# Mutating an antibody Fv against a PepSY domain-containing protein

The target is a PepSY domain-containing protein from Bryobacterales.

Target sequence: MDSGSISPVVTSLAASAANSPKPSERMTEHRELIQAVRALNGAEVFGQDEELTFQLDRDTHRPVLRIVDRKTGEVLKQVPPESVLRWARRLNTP

Starting Fv, numbered sequentially along each chain: VH: EVQLVESGGGLVQPGGSLRLSCAASGFDFDDYIMNWVRQAPGKGLEWVSWIIPLLNYTYYADSVKGRFTISRDNAKNSLSLQMNSLRDEDTAVYYCARESDSTDQGDMAVWGQGTTVTVSS VL: DIQMTQSPSSVSASVGDRVTITCRASQGIGNYLAWYQQKPGKAPKFLIYAASSLQSGVPSRFSGSGSGTDFTLTISSLQPEDFATYYCLQLYSRSFTFGGGTKVEIK

Computed backbone of the complex, before any changes:
Amino acid sequence: MDSGSISPVVTSLAASAANSPKPSERMTEHRELIQAVRALNGAEVFGQDEELTFQLDRDTHRPVLRIVDRKTGEVLKQVPPESVLRWARRLNTP
Amino acid sequence: EVQLVESGGGLVQPGGSLRLSCAASGFDFDDYIMNWVRQAPGKGLEWVSWIIPLLNYTYYADSVKGRFTISRDNAKNSLSLQMNSLRDEDTAVYYCARESDSTDQGDMAVWGQGTTVTVSS
Amino acid sequence: DIQMTQSPSSVSASVGDRVTITCRASQGIGNYLAWYQQKPGKAPKFLIYAASSLQSGVPSRFSGSGSGTDFTLTISSLQPEDFATYYCLQLYSRSFTFGGGTKVEIK
């Protein structure tokens, strides 16, 4: 998966898994995070040349969130999942 | 250790301007939403403004819109509040505050000790 | 803006008393409510988030309850270090609003 070619559909893996009745809190957090990533990218919060990407760490299965350059795929910054949730909430508050 | 230190307070006449600064240390400054909160002498707390990191998405209390500007310099770990067209009612202790790690609601968990602004004729 | 009404504005109490402070929002705010403690000359201290969750390091005699419009902070057995002013804060809207404060004084 290349950061510069990530589509919202690719980042919706949690939506597929969420069709089953899973009690895991980890799945709940991933769904919220994926929605937050979509909201922030849809609002172009990072401008037109940058985007936020969602990945799971292969070893730990923890969310990894990165701001990347859309054209080059360069990782500009890794951001905490909790910050992404807070930013998306602020964007969506009444 | 996480620390916030405000500076730049002072005495200013009505209609004047003042710029407050908040120096942050002990955490990755550009991961956190930052706030200004003020407290007039003998009065309660009033939220003033917040700013999202990594871009200048900001919001202000109605009492200060158009007169105050929040900004941040992530390279210097510094938050600022530019205050213009100051009024007597802007007299207060001004606190900077960092959002909490414990919640996604934006609670202000880490506070500086404040800097005093006095607007007096 | 969402108005936050705290009551009472002050309360006189003795060490060991149960103290209850209320906060009412002018519209529903879910659980987007925090409680803060402030002593004279000091910055506010964060006590409770999400209406009822206790911040790390805060003594268990503090508890919060409520959702929607009516919220309560309770100190189950008042200690000498608890004499302070308490504020609620709504974080439901982009414009955050504190309550007017409740001063807890020694009787």

All structures and binding outcomes here are computed predictions, with no laboratory measurement behind them.

## Variant 1

Q: What does VH D101S, in CDR-H3, do to the starting design?

A: The variant is predicted to bind more tightly and becomes the current lead. Aspartate only grazes target R86, whereas serine hydrogen-bonds to it through the backbone. VH E99 switches its salt bridge from target R86 to R90, and VH L54 gains contact with target F46 and I67. The small, neutral residue may let the loop settle differently.

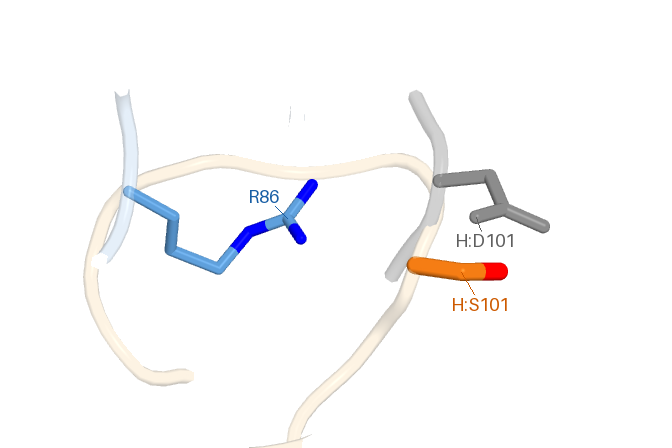
VH D101S beside target R86, with the old side chain gray, the new one orange and the target blue. Throughout, dashed lines are the polar contacts of just the one model drawn; the description keeps to bonds found in a majority of the models.

## Variant 2

Q: How does VH S101D + VL R94L fare?

A: It underperforms badly in silico, with no reliable pose. The pair undoes the previous gain and removes the CDR-L3 arginine that hydrogen-bonds to the backbone of target L91 and T93. Both losses may contribute.

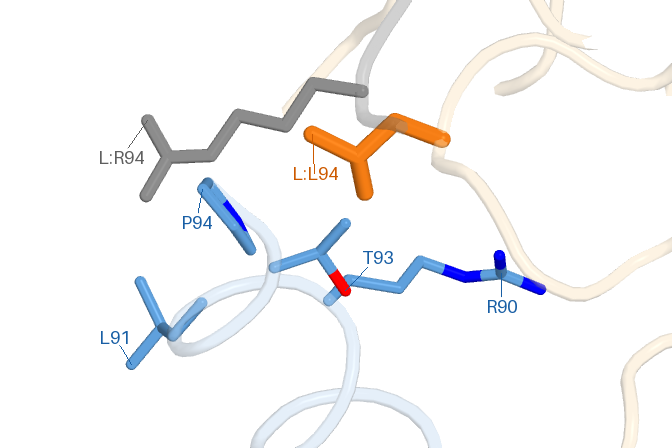
VL R94L near target R90, L91, T93 and P94.

## Variant 3

Q: What follows from VL R94I alone?

A: Predicted binding is weaker than the current lead's. Isoleucine still rests against target T93, but the hydrogen bonds to the target backbone disappear. This stretch apparently prefers a long hydrogen-bond donor to a hydrocarbon side chain.

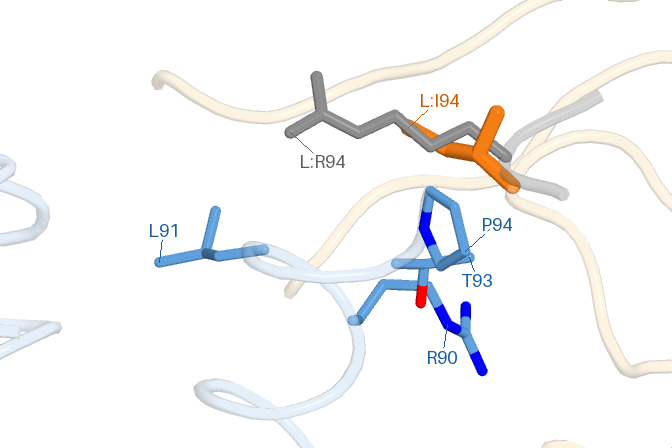
VL R94I near target R90, L91, T93 and P94.

## Variant 4

Q: What happens with VH T103I + VL F96D, one in each CDR3?

A: The variant is predicted to bind far more weakly and cannot be placed with confidence. In the current lead, VH T103 makes a backbone hydrogen bond to target R86, and VL F96 lies against target R90. Despite its complementary charge, aspartate may be a poor substitute for that aromatic face, though neither mutation is tested alone.

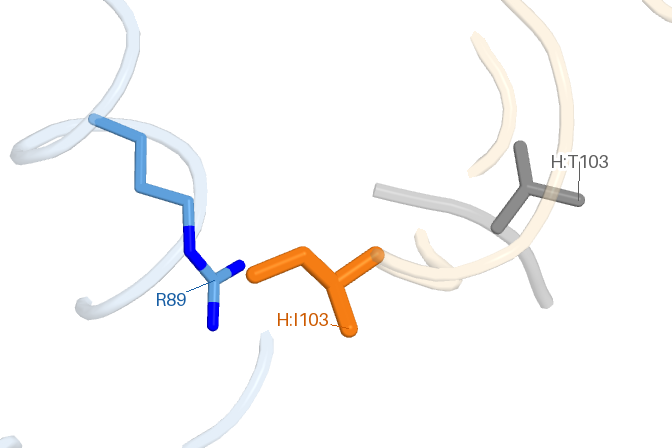
VH T103I near target R89, overlaid on the earlier design's pose.

## Variant 5

Q: How does VH L55F + VL L91T compare with the current lead?

A: It performs about the same in silico and is not kept. In CDR-H2, phenylalanine reaches target V45 and F46, where leucine only brushes V45, but VH D31 loses contact with target P80. VL position 91 has no consistent contact before or after. The added hydrophobic contact brings no evident net gain.

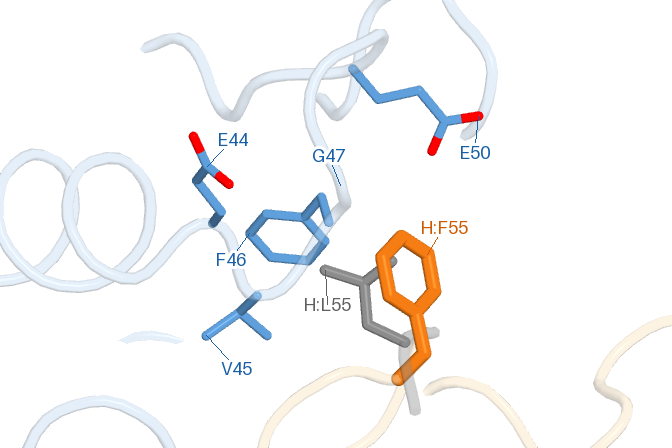
VH L55F beside target E44, V45, F46, G47 and E50.

## Variant 6

Q: What is the effect of VH S101G + VL Y92A?

A: The pair underperforms in silico. Glycine loses the backbone hydrogen bond to target R86, and alanine in CDR-L3 scarcely reaches target P94, against which tyrosine rests. The salt bridge from VH D104 to target R89 also goes. A looser CDR-H3, the missing ring or both could be responsible.

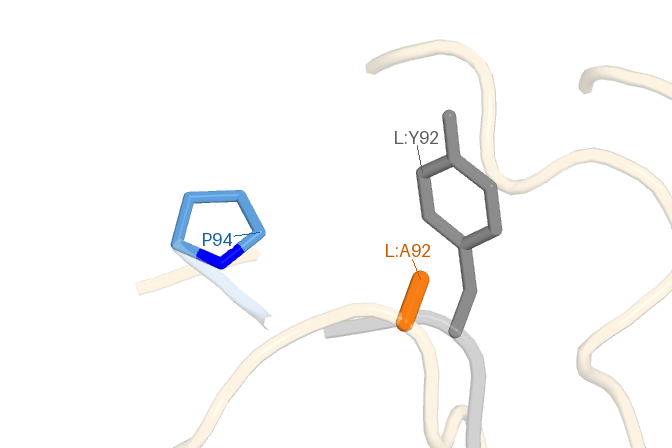
VL Y92A beside target P94.

## Variant 7

Q: Where does VH W50Q + VL F96S leave the design?

A: Binding is predicted to be much weaker, and the pose is uncertain. Both original rings, from CDR-H2 and CDR-L3, lie against target R90. Aromatic faces suit arginine's flat, charged end, so two smaller polar residues probably strip away its support.

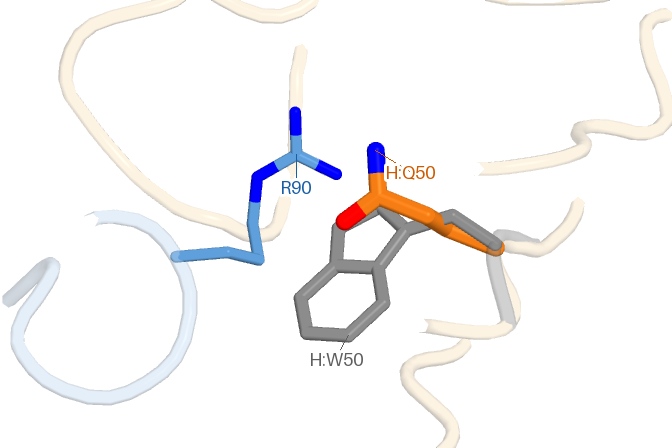
VH W50Q beside target R90, overlaid on the earlier design's pose.

## Variant 8

Q: What comes of VH L55F + D104P?

A: Predicted binding is essentially unchanged, and the current lead stays. Phenylalanine adds packing against target V45, F46 and W87, while proline gives up CDR-H3's salt bridge to target R89. VH L54 also loses target F46 and I67, so gains and losses may cancel.

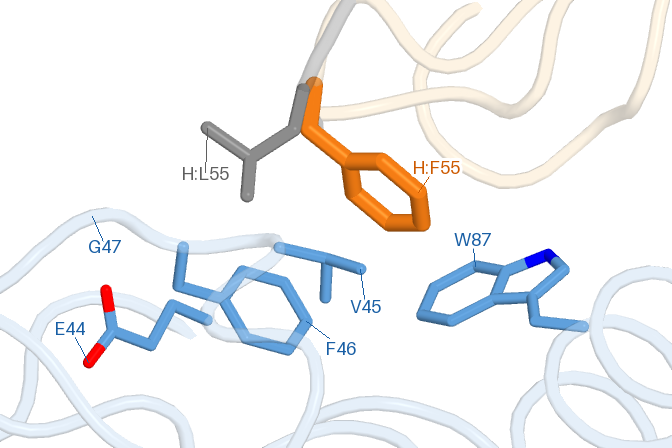
VH L55F among target E44, V45, F46, G47 and W87.

## Variant 9

Q: How does the design respond to VH L55W + VL R94T?

A: It underperforms by a wide margin in silico, without a dependable pose. Threonine is probably too short to reproduce arginine's hydrogen bonds to the backbone of target L91 and T93, consistent with variants 2 and 3. Tryptophan may also crowd the area around target V45.

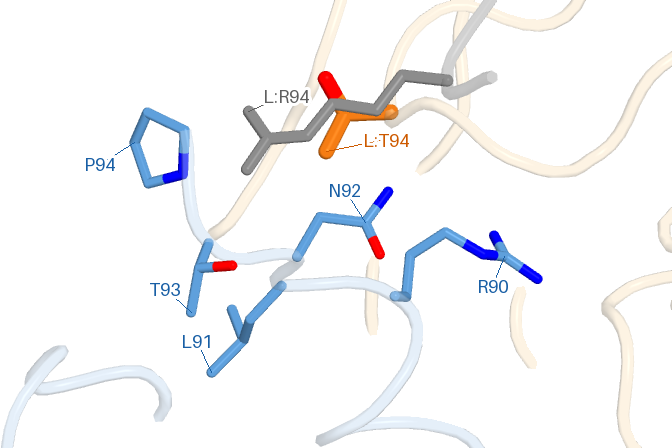
VL R94T near target R90, L91, N92, T93 and P94.

## Variant 10

Q: What does VH D31R + E99D do?

A: The variant is predicted to bind far more weakly, and its placement is unresolved. In the current lead, VH D31 of CDR-H1 forms a salt bridge with target K77 and contacts P80 and S83; arginine would probably repel that lysine. Shortening VH E99 could also put target R90 beyond salt-bridge range.

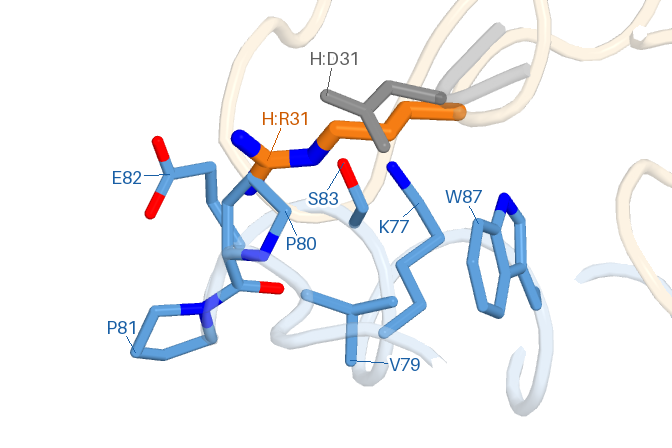
VH D31R near target K77, P80 and S83, overlaid on the earlier design's pose.

## Variant 11

Q: How does VH L54F + Y57F, both in CDR-H2, fare?

A: It outperforms in silico and becomes the current lead. VH F54 covers the same target residues as leucine: F46, I67 and W87. VH F57 keeps tyrosine's contact with target L91 and adds R90. Nonpolar rings plausibly suit this largely hydrophobic surface, but neither mutation can be credited alone.

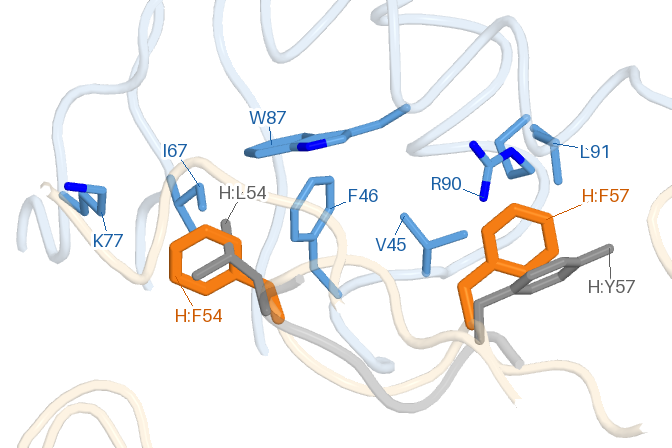
VH L54F + Y57F with target F46, I67, W87, R90 and L91.

## Variant 12

Q: What happens with VH P53V + F54L in the same loop?

A: The variant is predicted to bind much more tightly and takes over as the current lead. Valine has no consistent target contact, although proline touched target W87. The restored leucine keeps target I67 and W87 and trades F46 for K77, while VH L55 now covers target V45 and F46. Replacing proline may let the loop seat itself better; the contacts alone do not explain so large a gain.

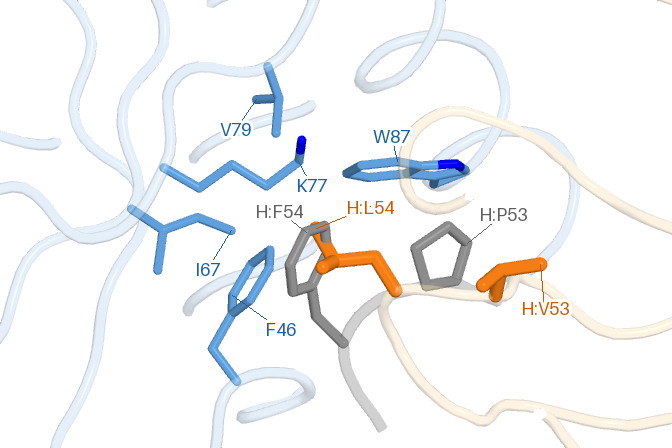
VH P53V + F54L with target F46, I67, K77, V79 and W87.

## Variant 13

Q: What is the effect of VH F57Y + D107G?

A: The result is roughly a tie in silico, so neither mutation is kept. Either ring meets target L91, and VH position 107 in CDR-H3 makes no lasting target contact in either form. The added hydroxyl and the lost acid seem tolerated together.

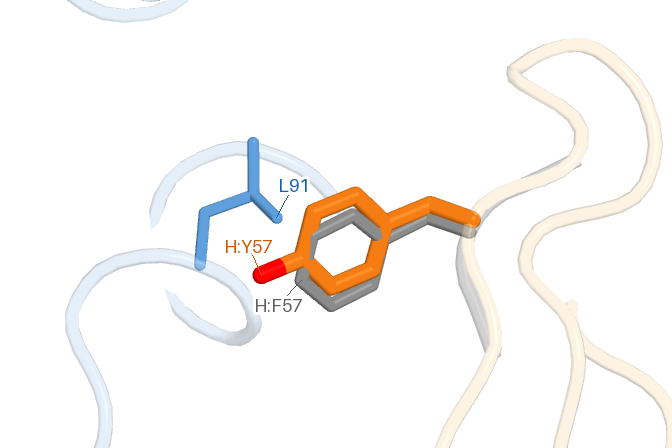
VH F57Y beside target L91.

## Variant 14

Q: How does VH D28A + I52F compare with the current lead?

A: Predicted binding is far weaker, with no trustworthy pose. Alanine removes a CDR-H1 acid that pairs with target K77. VH I52 fits against target W87 and R90, where phenylalanine may be too bulky. The two effects cannot be separated.

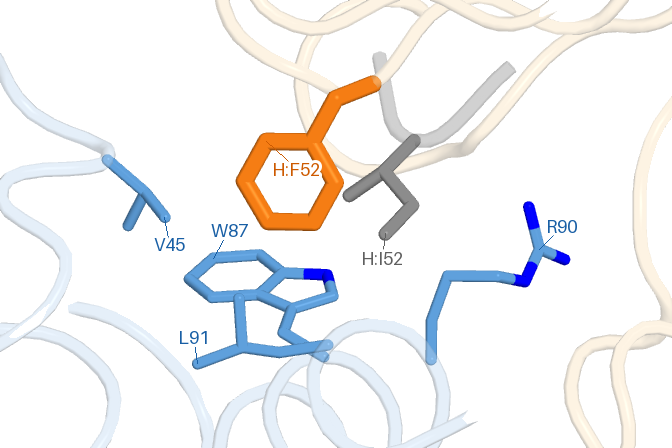
VH I52F among target V45, W87, R90 and L91.

## Variant 15

Q: What follows from VH F57Y + VL S93Y?

A: It is predicted to bind about as tightly as the current lead, which stays. VH Y57 retains contact with target L91. In CDR-L3, serine only skims target T93, whereas tyrosine rests on P94, and VL Y92 and R94 gain contacts there too. Why these additions bring no advantage is unclear.

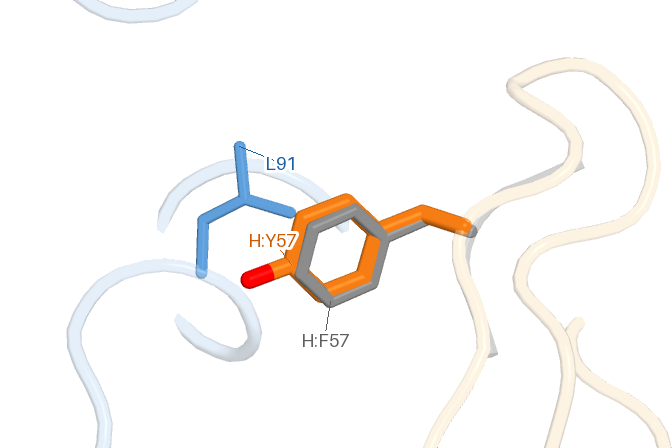
VH F57Y next to target L91.

## Variant 16

Q: What does VH E99Y + S100W, in CDR-H3, do?

A: It underperforms heavily in silico. Tyrosine exchanges the salt bridge with target R90 for a hydrogen bond and packing at R86. Tryptophan lies against target E82, S83 and R86 but loses serine's backbone hydrogen bond to R86. VH T103's hydrogen bond and VH D104's salt bridge also vanish, suggesting that extra packing cannot replace this polar network.

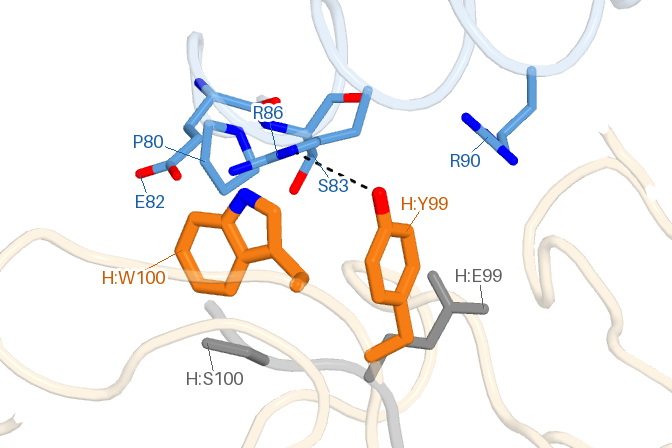
VH E99Y + S100W with target P80, E82, S83, R86 and R90.

## What this target wants from a binder

The best design is variant 12, which carries VH P53V + Y57F + D101S and is predicted to bind far more tightly than the start.

Final sequence: VH: EVQLVESGGGLVQPGGSLRLSCAASGFDFDDYIMNWVRQAPGKGLEWVSWIIVLLNFTYYADSVKGRFTISRDNAKNSLSLQMNSLRDEDTAVYYCARESSSTDQGDMAVWGQGTTVTVSS VL: DIQMTQSPSSVSASVGDRVTITCRASQGIGNYLAWYQQKPGKAPKFLIYAASSLQSGVPSRFSGSGSGTDFTLTISSLQPEDFATYYCLQLYSRSFTFGGGTKVEIK

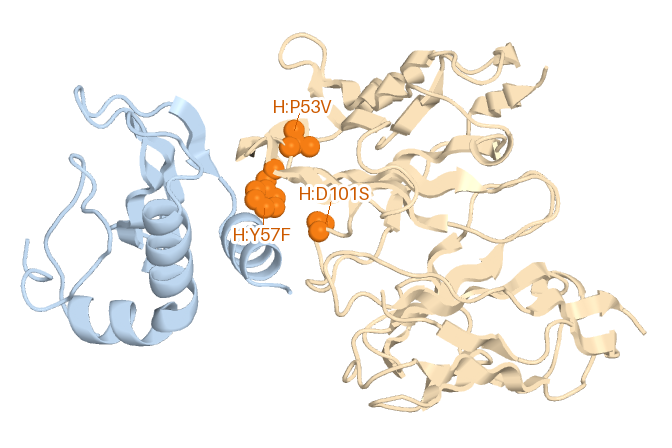
The final complex, with the target pale blue, the binder pale orange and the side chains of VH P53V + Y57F + D101S as orange spheres.

The predictions favor acids facing the target's basic residues: VH D28 and D31 at K77, VH E99 at R90, and VH D104 at R89, although the last appears dispensable in variant 8. They also favor small polar residues at VH 100, 101 and 103, whose backbones hydrogen-bond to target R86.

Around target W87 and the neighboring V45, F46 and I67, the preferred design uses aliphatic side chains at VH 33, 52, 54 and 55, with valine at 53, though phenylalanine is accommodated at 54 and 55. Aromatics appear useful at VH 50 and VL 96, near target R90, and either phenylalanine or tyrosine serves at VH 57 against target L91. VL R94, which hydrogen-bonds to the target backbone, is worth keeping, since every variant replacing it underperforms in silico.

The predictions disfavor removing or reversing the charges facing target K77, making the aromatics near target R90 small and polar, and adding large rings at VH 52, 99 or 100. These warnings come from paired mutations, so each position's share remains uncertain.